Side-chain replacements in a minibinder against a Kineococcus gamma-glutamylcyclotransferase

A binder that covers a polar surface must make up for the water it displaces. The site considered here, on gamma-glutamylcyclotransferase from Kineococcus, mixes charged side chains and exposed backbone groups with methionine and aromatic rings, so hydrogen bonding and nonpolar contact have to be satisfied side by side. All structures and binding changes described below are computational predictions, not experimental observations.

The target sequence is: MPAYAAYATNLDPEKMSQKAPHSPLRSTGWLTDWRLTFGGEDRSFQGPIATVVEAPGEQVYVALYDLTEADEARLDAAEGMQMGLFRKIRVRVQTLDGDVVAWTYALDDYEGGLPTARYLGGLADAAEAGGAPHDYVLAMRARPCRSNDA

The starting binder, a helical protein of 91 residues, is: QDPEAILYLMFLETVYEALEDGDVDALKKFKKEYKKIANDFLKELGDPLDEDFDEFRDAHLFDLDNIIDRLEELKKDGDDDVDDIIDLFRH

Structure prediction before any mutation:
């Protein structure tokens, strides 16, 4: 089964180990010709959540995990996959050891909306903890956002 | 409505509210109620709920244990920033 490619809060290996304790970090890399964005405004208490969309010439930093079946089921339950809002997509990840096929969660809905400053800051912190380049982390922190008091 | 969808929505609403209030006891109470409601779904819908429903229930019970432990640690430390706990529900 292909590795899981994390691009958001699961970039942080410490947080990921709490969710998926038997699923080690394999490596890191880039999802080339994709960009990170936000959507799913109907998530009633968190606002829009991170997703990826195809975007030639852009890239998304990812961490690759070897999920057990049990740990994947835990992630699926937490994401609410039974609600049909997310889908699993196959992606090509560029690593130092070559390209690998992985899968990731993507929103099956339109792009739109602004994350809260707190959520965006947490995403930047996760990218930093996951070893993302400094420029990538700074660009994440600088993205448009809305106030936490929404 | 789908029992899994019902349980998921109850889980999100209850957990998010308890995190806002810092209410560990509400989470412990909800864990017991979740087990009861899941078992009532099994009885009400008959035998055909499969291994996928058991796995779904057990995943949420696992998450509830983690959430309870983390909220207890935050309260012990006098910290009310629950964002690290909310990240347990986000990819």
């Amino acid at each position: 089964m292909p590795a899981y490619a994390a691009y958001a809060t699961n970039l942080d290996p410490e947080k990921m180990s709490q969710k998926a304790p038997h699923s080690p970090l394999r490596s890191t890399g880039w999802l080339t010709d994709w960009r990170l964005t936000f959507g799913g405004e109907d998530r009633s208490f968190q606002g829009p959540i991170a997703t990826v969309v195809e975007a030639p010439g852009e890239q998304v930093y990812v961490a690759l995990y070897d999920l057990t079946e049990a740990d994947e089921a835990r992630l699926d339950a937490a994401e609410g996959m039974q609600m049909g809002l997310f889908r699993k997509i196959r992606v090509r990840v560029q690593t130092l050891d070559g390209d690998v096929v992985a899968w990731t969660y993507a929103l099956d809905d339109y792009e739109g909306g602004l994350p809260t400053a707190r959520y965006l800051g947490g995403l930047a912190d996760a990218a930093e903890a996951g070893g993302a380049p400094h420029d990538y982390v700074l660009a994440m922190r600088a993205r448009p956002c809305r106030s936490n008091d929404a | 409505q789908d029992p899994e969808a019902i349980l998921y929505l109850m889980f999100l609403e209850t957990v998010y509210e308890a995190l806002e209030d810092g209410d560990v006891d509400a989470l412990k109470k909800f864990k017991k109620e979740y087990k009861k409601i899941a078992n009532d779904f099994l009885k009400e819908l008959g035998d055909p709920l499969d291994e996928d429903f058991d796995e779904f229930r057990d995943a949420h019970l696992f998450d509830l244990d983690n959430i309870i432990d983390r909220l207890e640690e935050l309260k012990k430390d006098g910290d009310d920033d629950v964002d690290d706990i909310i990240d347990l529900f986000r990819h």

Each mutant is made from, and compared with, the best design so far, called the parent.

The first mutant carries L12M in helix 1 of the binder, where leucine rests against target F45. The result is a predicted gain, and the mutant becomes the parent. Methionine keeps the contact, binder L9 also reaches F45, and binder Y16 hydrogen bonds to target Q46, although binder A5 leaves target M83. The more flexible side chain may let its neighbours settle around the ring.

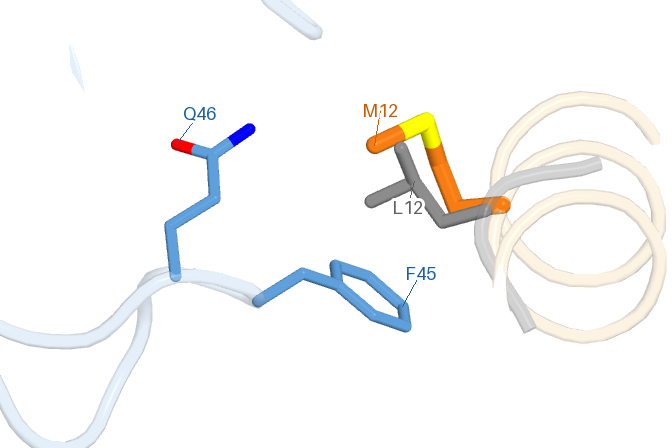
L12M near target F45 and Q46, with the old side chain in gray, the new one in orange and target residues in blue. The close-ups each come from a single predicted structure, whose polar contacts are dashed; a bond that most other predictions lack is treated as absent in the text.

Y8W, also in helix 1, replaces a tyrosine lying over target G80, Q82 and M83. The mutant ranks about level with the parent and is not kept. Tryptophan touches target E79, G80 and M83 and hydrogen bonds to the A78 backbone, but the new contacts of binder L9 and Y16 disappear, perhaps cancelling any benefit.

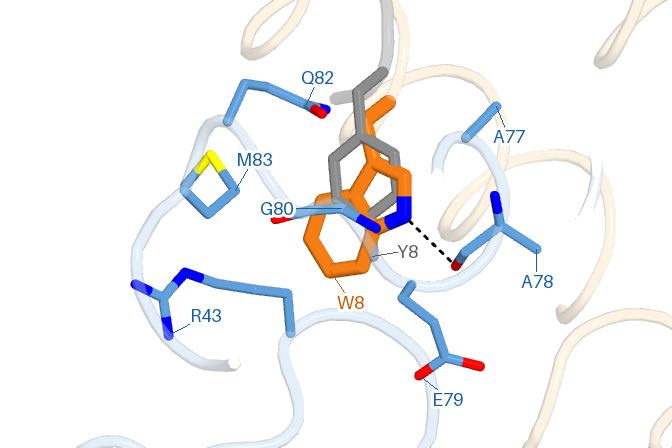
Y8W beside target A78, E79, G80, Q82 and M83.

In helix 3, A59Q enlarges an alanine that touches target R74. The calculation disfavors it. Glutamine still meets R74, but binder E55 loses target A73 and binder H60 loses target A77, suggesting that the longer side chain holds the two helices apart.

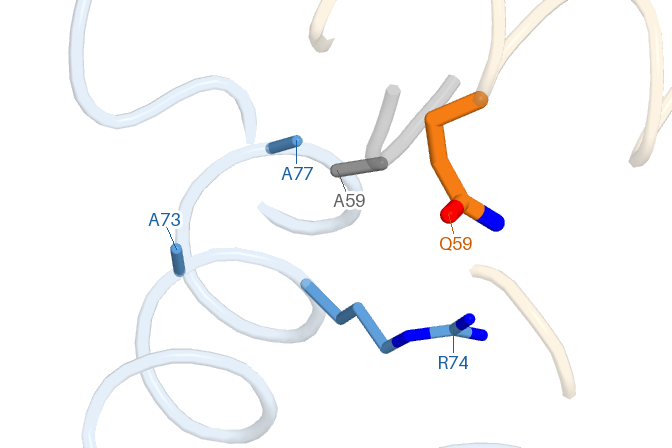
A59Q with target A73, R74 and A77.

The next mutant combines D83I and D84E in helix 4 with H91N at the C terminus. The aspartates form salt bridges to target R118 and K15, respectively. The histidine sits among target Y7, I49, E79, F86 and Y105, hydrogen bonding to Y7, E79 and nearby backbone. This combination ranks worse. Both salt bridges give way to simple contacts, and N91 keeps the bond to Y7 but loses those to target E79, T9 and N10. Any of these losses could be responsible.

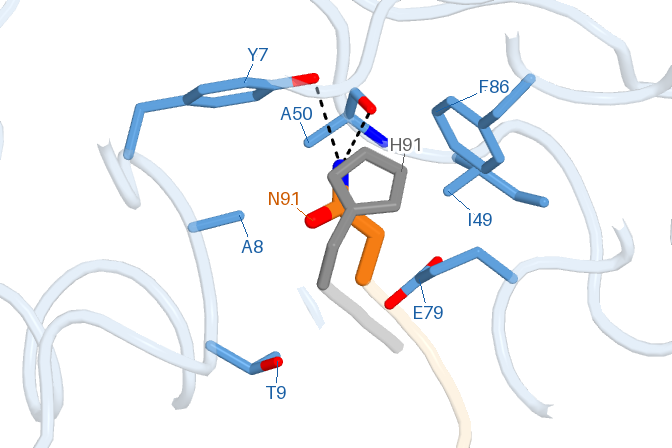
H91N among target Y7, T9, I49, A50, E79 and F86.

Y8W is then combined with D63N in helix 3 and D83S in helix 4. In the parent, Y8 covers target G80, Q82 and M83, D63 only grazes target R74 and A78, and D83 pairs with target R118. The predicted gain is large, and all three replacements are carried forward. W8 lies against target E79, G80 and M83 and now bonds to the A77 backbone. N63 hydrogen bonds to the backbone of R74, and S83 to R118. Unlike aspartate, asparagine can donate a hydrogen bond to a backbone carbonyl, which may help, but this mutant alone cannot apportion the credit.

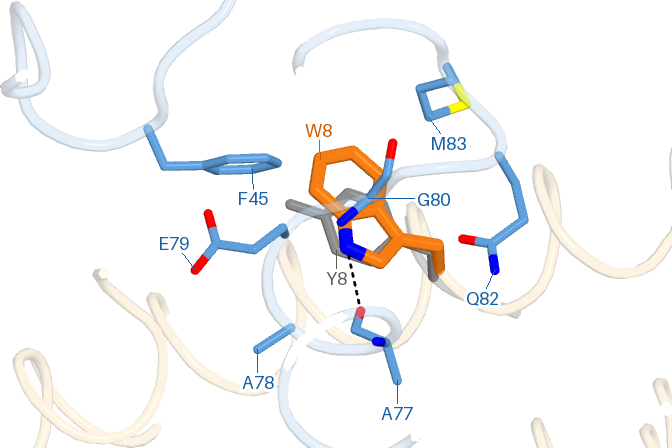
Y8W with target A77, A78, E79, G80 and M83.

H60T, in helix 3, removes a histidine that touches target A77 and bonds to its backbone. The replacement is predicted to be helpful and joins the parent. Threonine itself scarcely reaches A77, but binder F56 regains contact there, binder W8 adds a bond to the target A78 backbone, and binder R90 meets target I49. The smaller residue probably acts indirectly, by making room for others.

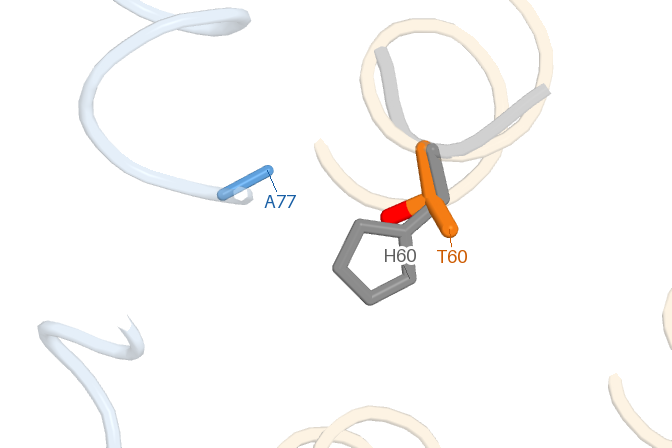
H60T opposite target A77.

L9M alters a helix 1 leucine in contact with target M83. It is predicted to be harmless but brings no advantage, so leucine stays. Methionine touches the same residue, and either nonpolar side chain seems adequate.

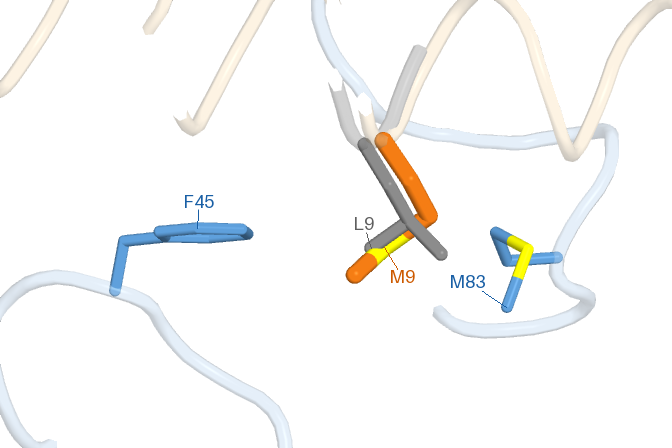
L9M near target F45 and M83.

Another mutant brings together A5L, E55S and F89R, in helices 1, 3 and 4. A5 brushes target Q82 and M83, E55 touches target A73 close to the like-charged E69, and F89 rests on target A78. A large predicted loss follows. L5 reaches M83, S55 nearly loses A73, and R89 hydrogen bonds to target S44. Binder W8 loses its A78 bond and its contact with target E79, and the salt bridge from binder D87 to target K15 breaks. Putting a charge in place of a nonpolar contact is a plausible cause, though it is not tested alone.

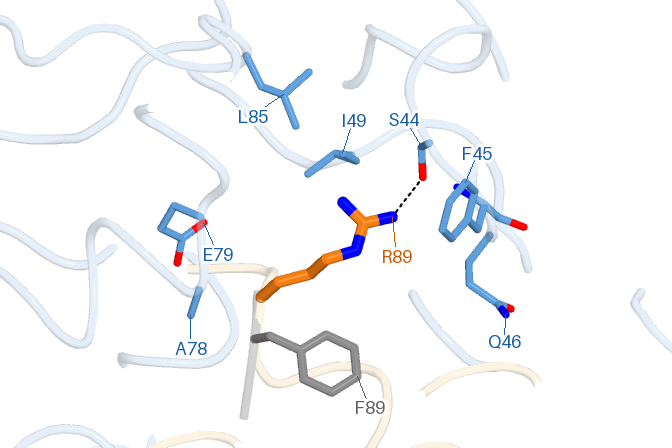
F89R amid target S44, F45, Q46, A78 and E79.

E4H in helix 1 is tried with E55K and N63E in helix 3. E4 touches target Q82, E55 lies by target A73 and E69, and N63 bonds to the target R74 backbone. The calculation strongly disfavors this set. H4 keeps Q82 and K55 forms a salt bridge with E69, yet E63 lacks the backbone bond, and binder W8 again loses its links to target A78 and E79. The new charge pair apparently cannot offset the losses.

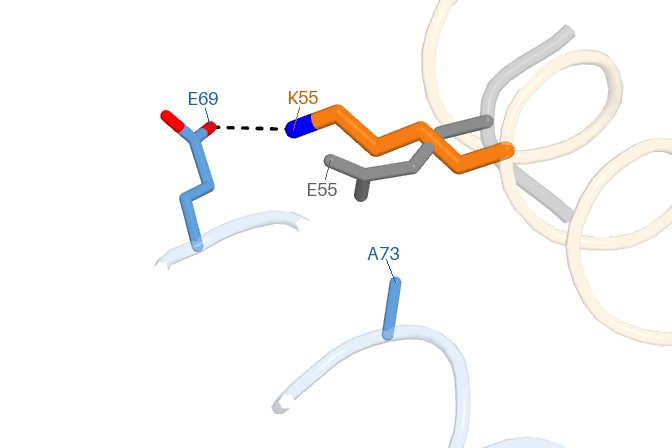
E55K with target E69 and A73.

F89H changes only the helix 4 phenylalanine that rests on target A78. It is predicted to be harmful. Histidine makes only glancing contact with target A78 and E79, and binder D87 loses its salt bridge to target K15. Together with the arginine mutant, this suggests that the position suits a nonpolar ring.

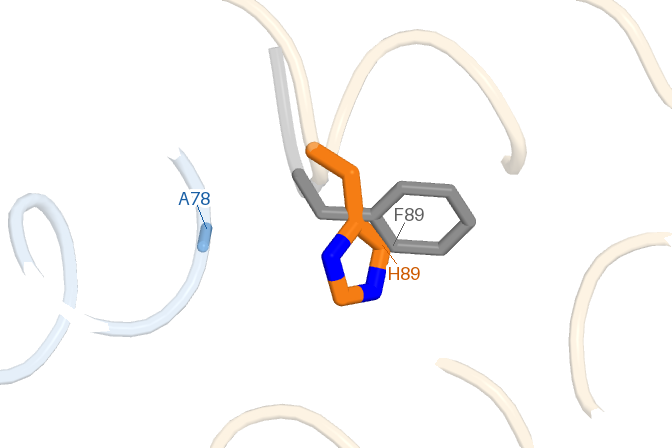
F89H next to target A78.

E13D shortens a helix 1 glutamate that has no lasting contact with the target in this parent. The ranking is essentially unchanged, and the parent stands. Aspartate just skims target F45, consistent with a peripheral position.

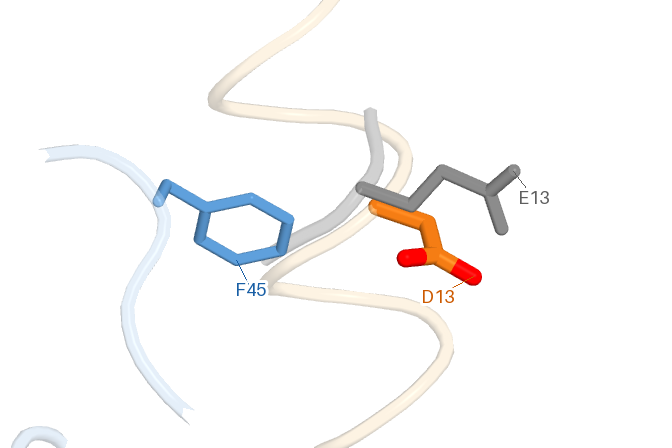
E13D near target F45.

D52E lengthens a helix 3 aspartate that likewise has no steady partner. The calculation is indifferent, and the replacement is not retained. Glutamate preserves the charge and also stays clear of the target, which probably explains the result.

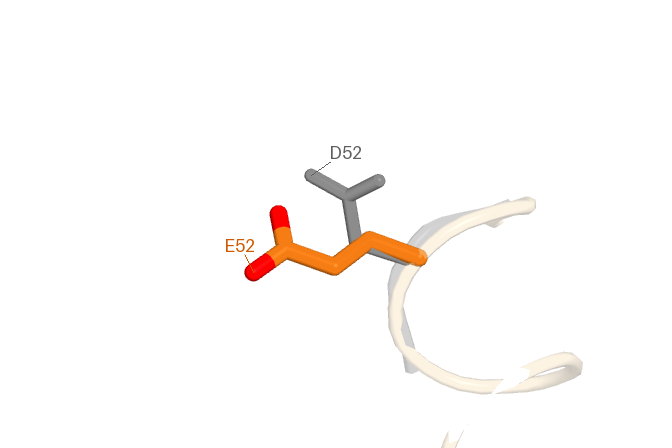
D52E, with no target residue close enough to be drawn.

F56Y and N63V in helix 3 are combined with R90V in the terminal loop. F56 contacts target A77 and Q82, N63 bonds to target R74, and R90 lies against target I49 and Y119 while its backbone bonds to T9 and K19. The mutant ranks far worse. Y56 keeps both contacts, but V63 cannot make the side-chain hydrogen bond, and V90 gives up I49 and K19 while gaining target Q46. Binder W8 also loses its hold on target A78 and E79. Either valine could account for much of the damage.

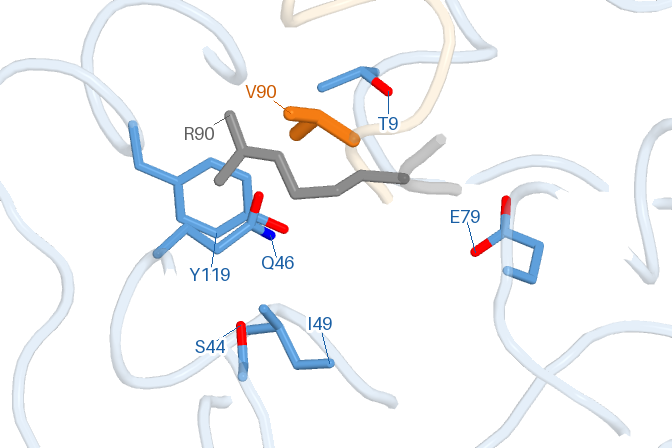
R90V among target T9, Q46, I49 and Y119.

K35P places proline in helix 2, where the lysine makes no persistent target contact. Neither gain nor loss is predicted, and the parent is unchanged. Proline is also out of contact, although binder S83 and R90 shed some interactions. Distance from the site may explain the tolerance, which says little about the stability of the helix.

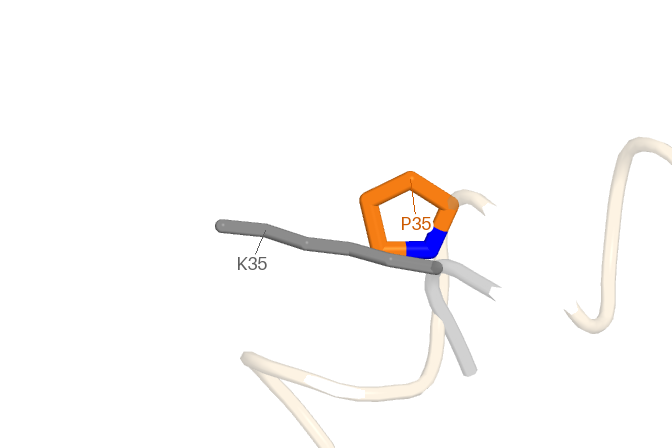
K35P, with no target residue near enough to show.

N63D restores the original aspartate in helix 3, replacing the asparagine bonded to the target R74 backbone. The predicted loss is large. Aspartate only grazes target R74 and A78, binder W8 loses its A78 bond and E79 contact, and binder E55 leaves target A73. Since the two side chains are nearly the same shape, the likely cause is the exchange of a hydrogen bond donor for a negative charge near a carbonyl. Glutamate and valine, both present in much poorer mutants, also lack that donor.

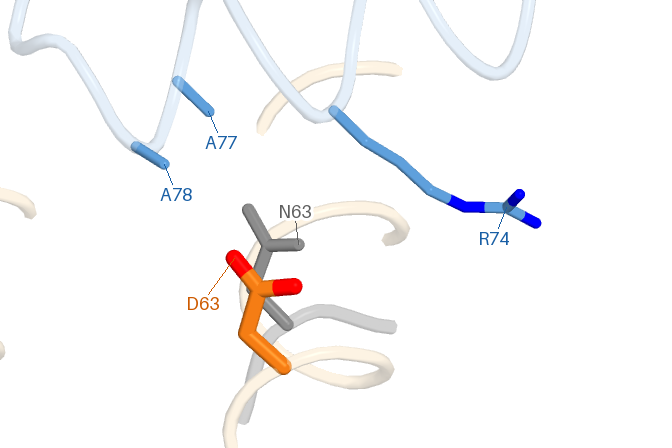
N63D facing target R74, A77 and A78.

The best design overall is the one produced by H60T, which carries Y8W, L12M, H60T, D63N and D83S. It ranks far better than the starting binder, and its interface is predicted with confidence.

Its sequence is: QDPEAILWLMFMETVYEALEDGDVDALKKFKKEYKKIANDFLKELGDPLDEDFDEFRDATLFNLDNIIDRLEELKKDGDDDVSDIIDLFRH

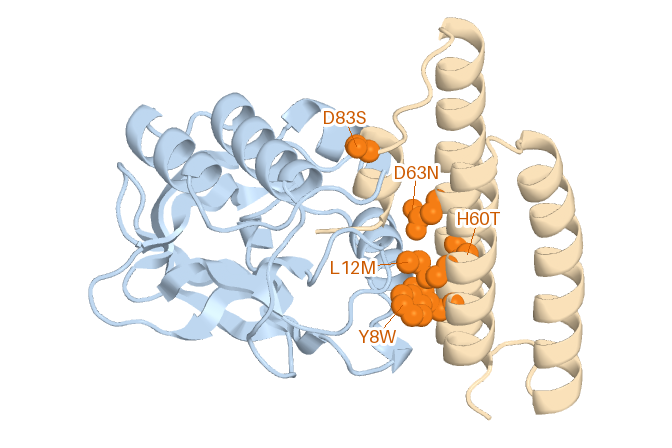
The final complex, with the target in pale blue, the binder in pale orange and side chains that differ from the start as orange spheres.

The predictions favor a binder that satisfies the exposed backbone of the target from R74 to A78. The clearest preference is for a neutral hydrogen bond donor, asparagine, at binder position 63. Tryptophan at position 8 bonds to the same stretch. It brings no gain alone, but every large predicted loss coincides with its losing target A78 and E79. Small residues are favored at binder positions 59 and 60, methionine at 12, and a nonpolar ring at 89, while position 9 accepts leucine or methionine.

At the other end of the site, the best model keeps binder D84 and D87 paired with target K15, binder R90 against target Y119, and binder H91 in the pocket around target Y7 and E79, although none of these is tested singly. The predictions argue against an acid at position 63, added bulk at 59 or 60, and a polar residue at 89. They also advise against accepting a new salt bridge when bonds to the target backbone are lost along with it.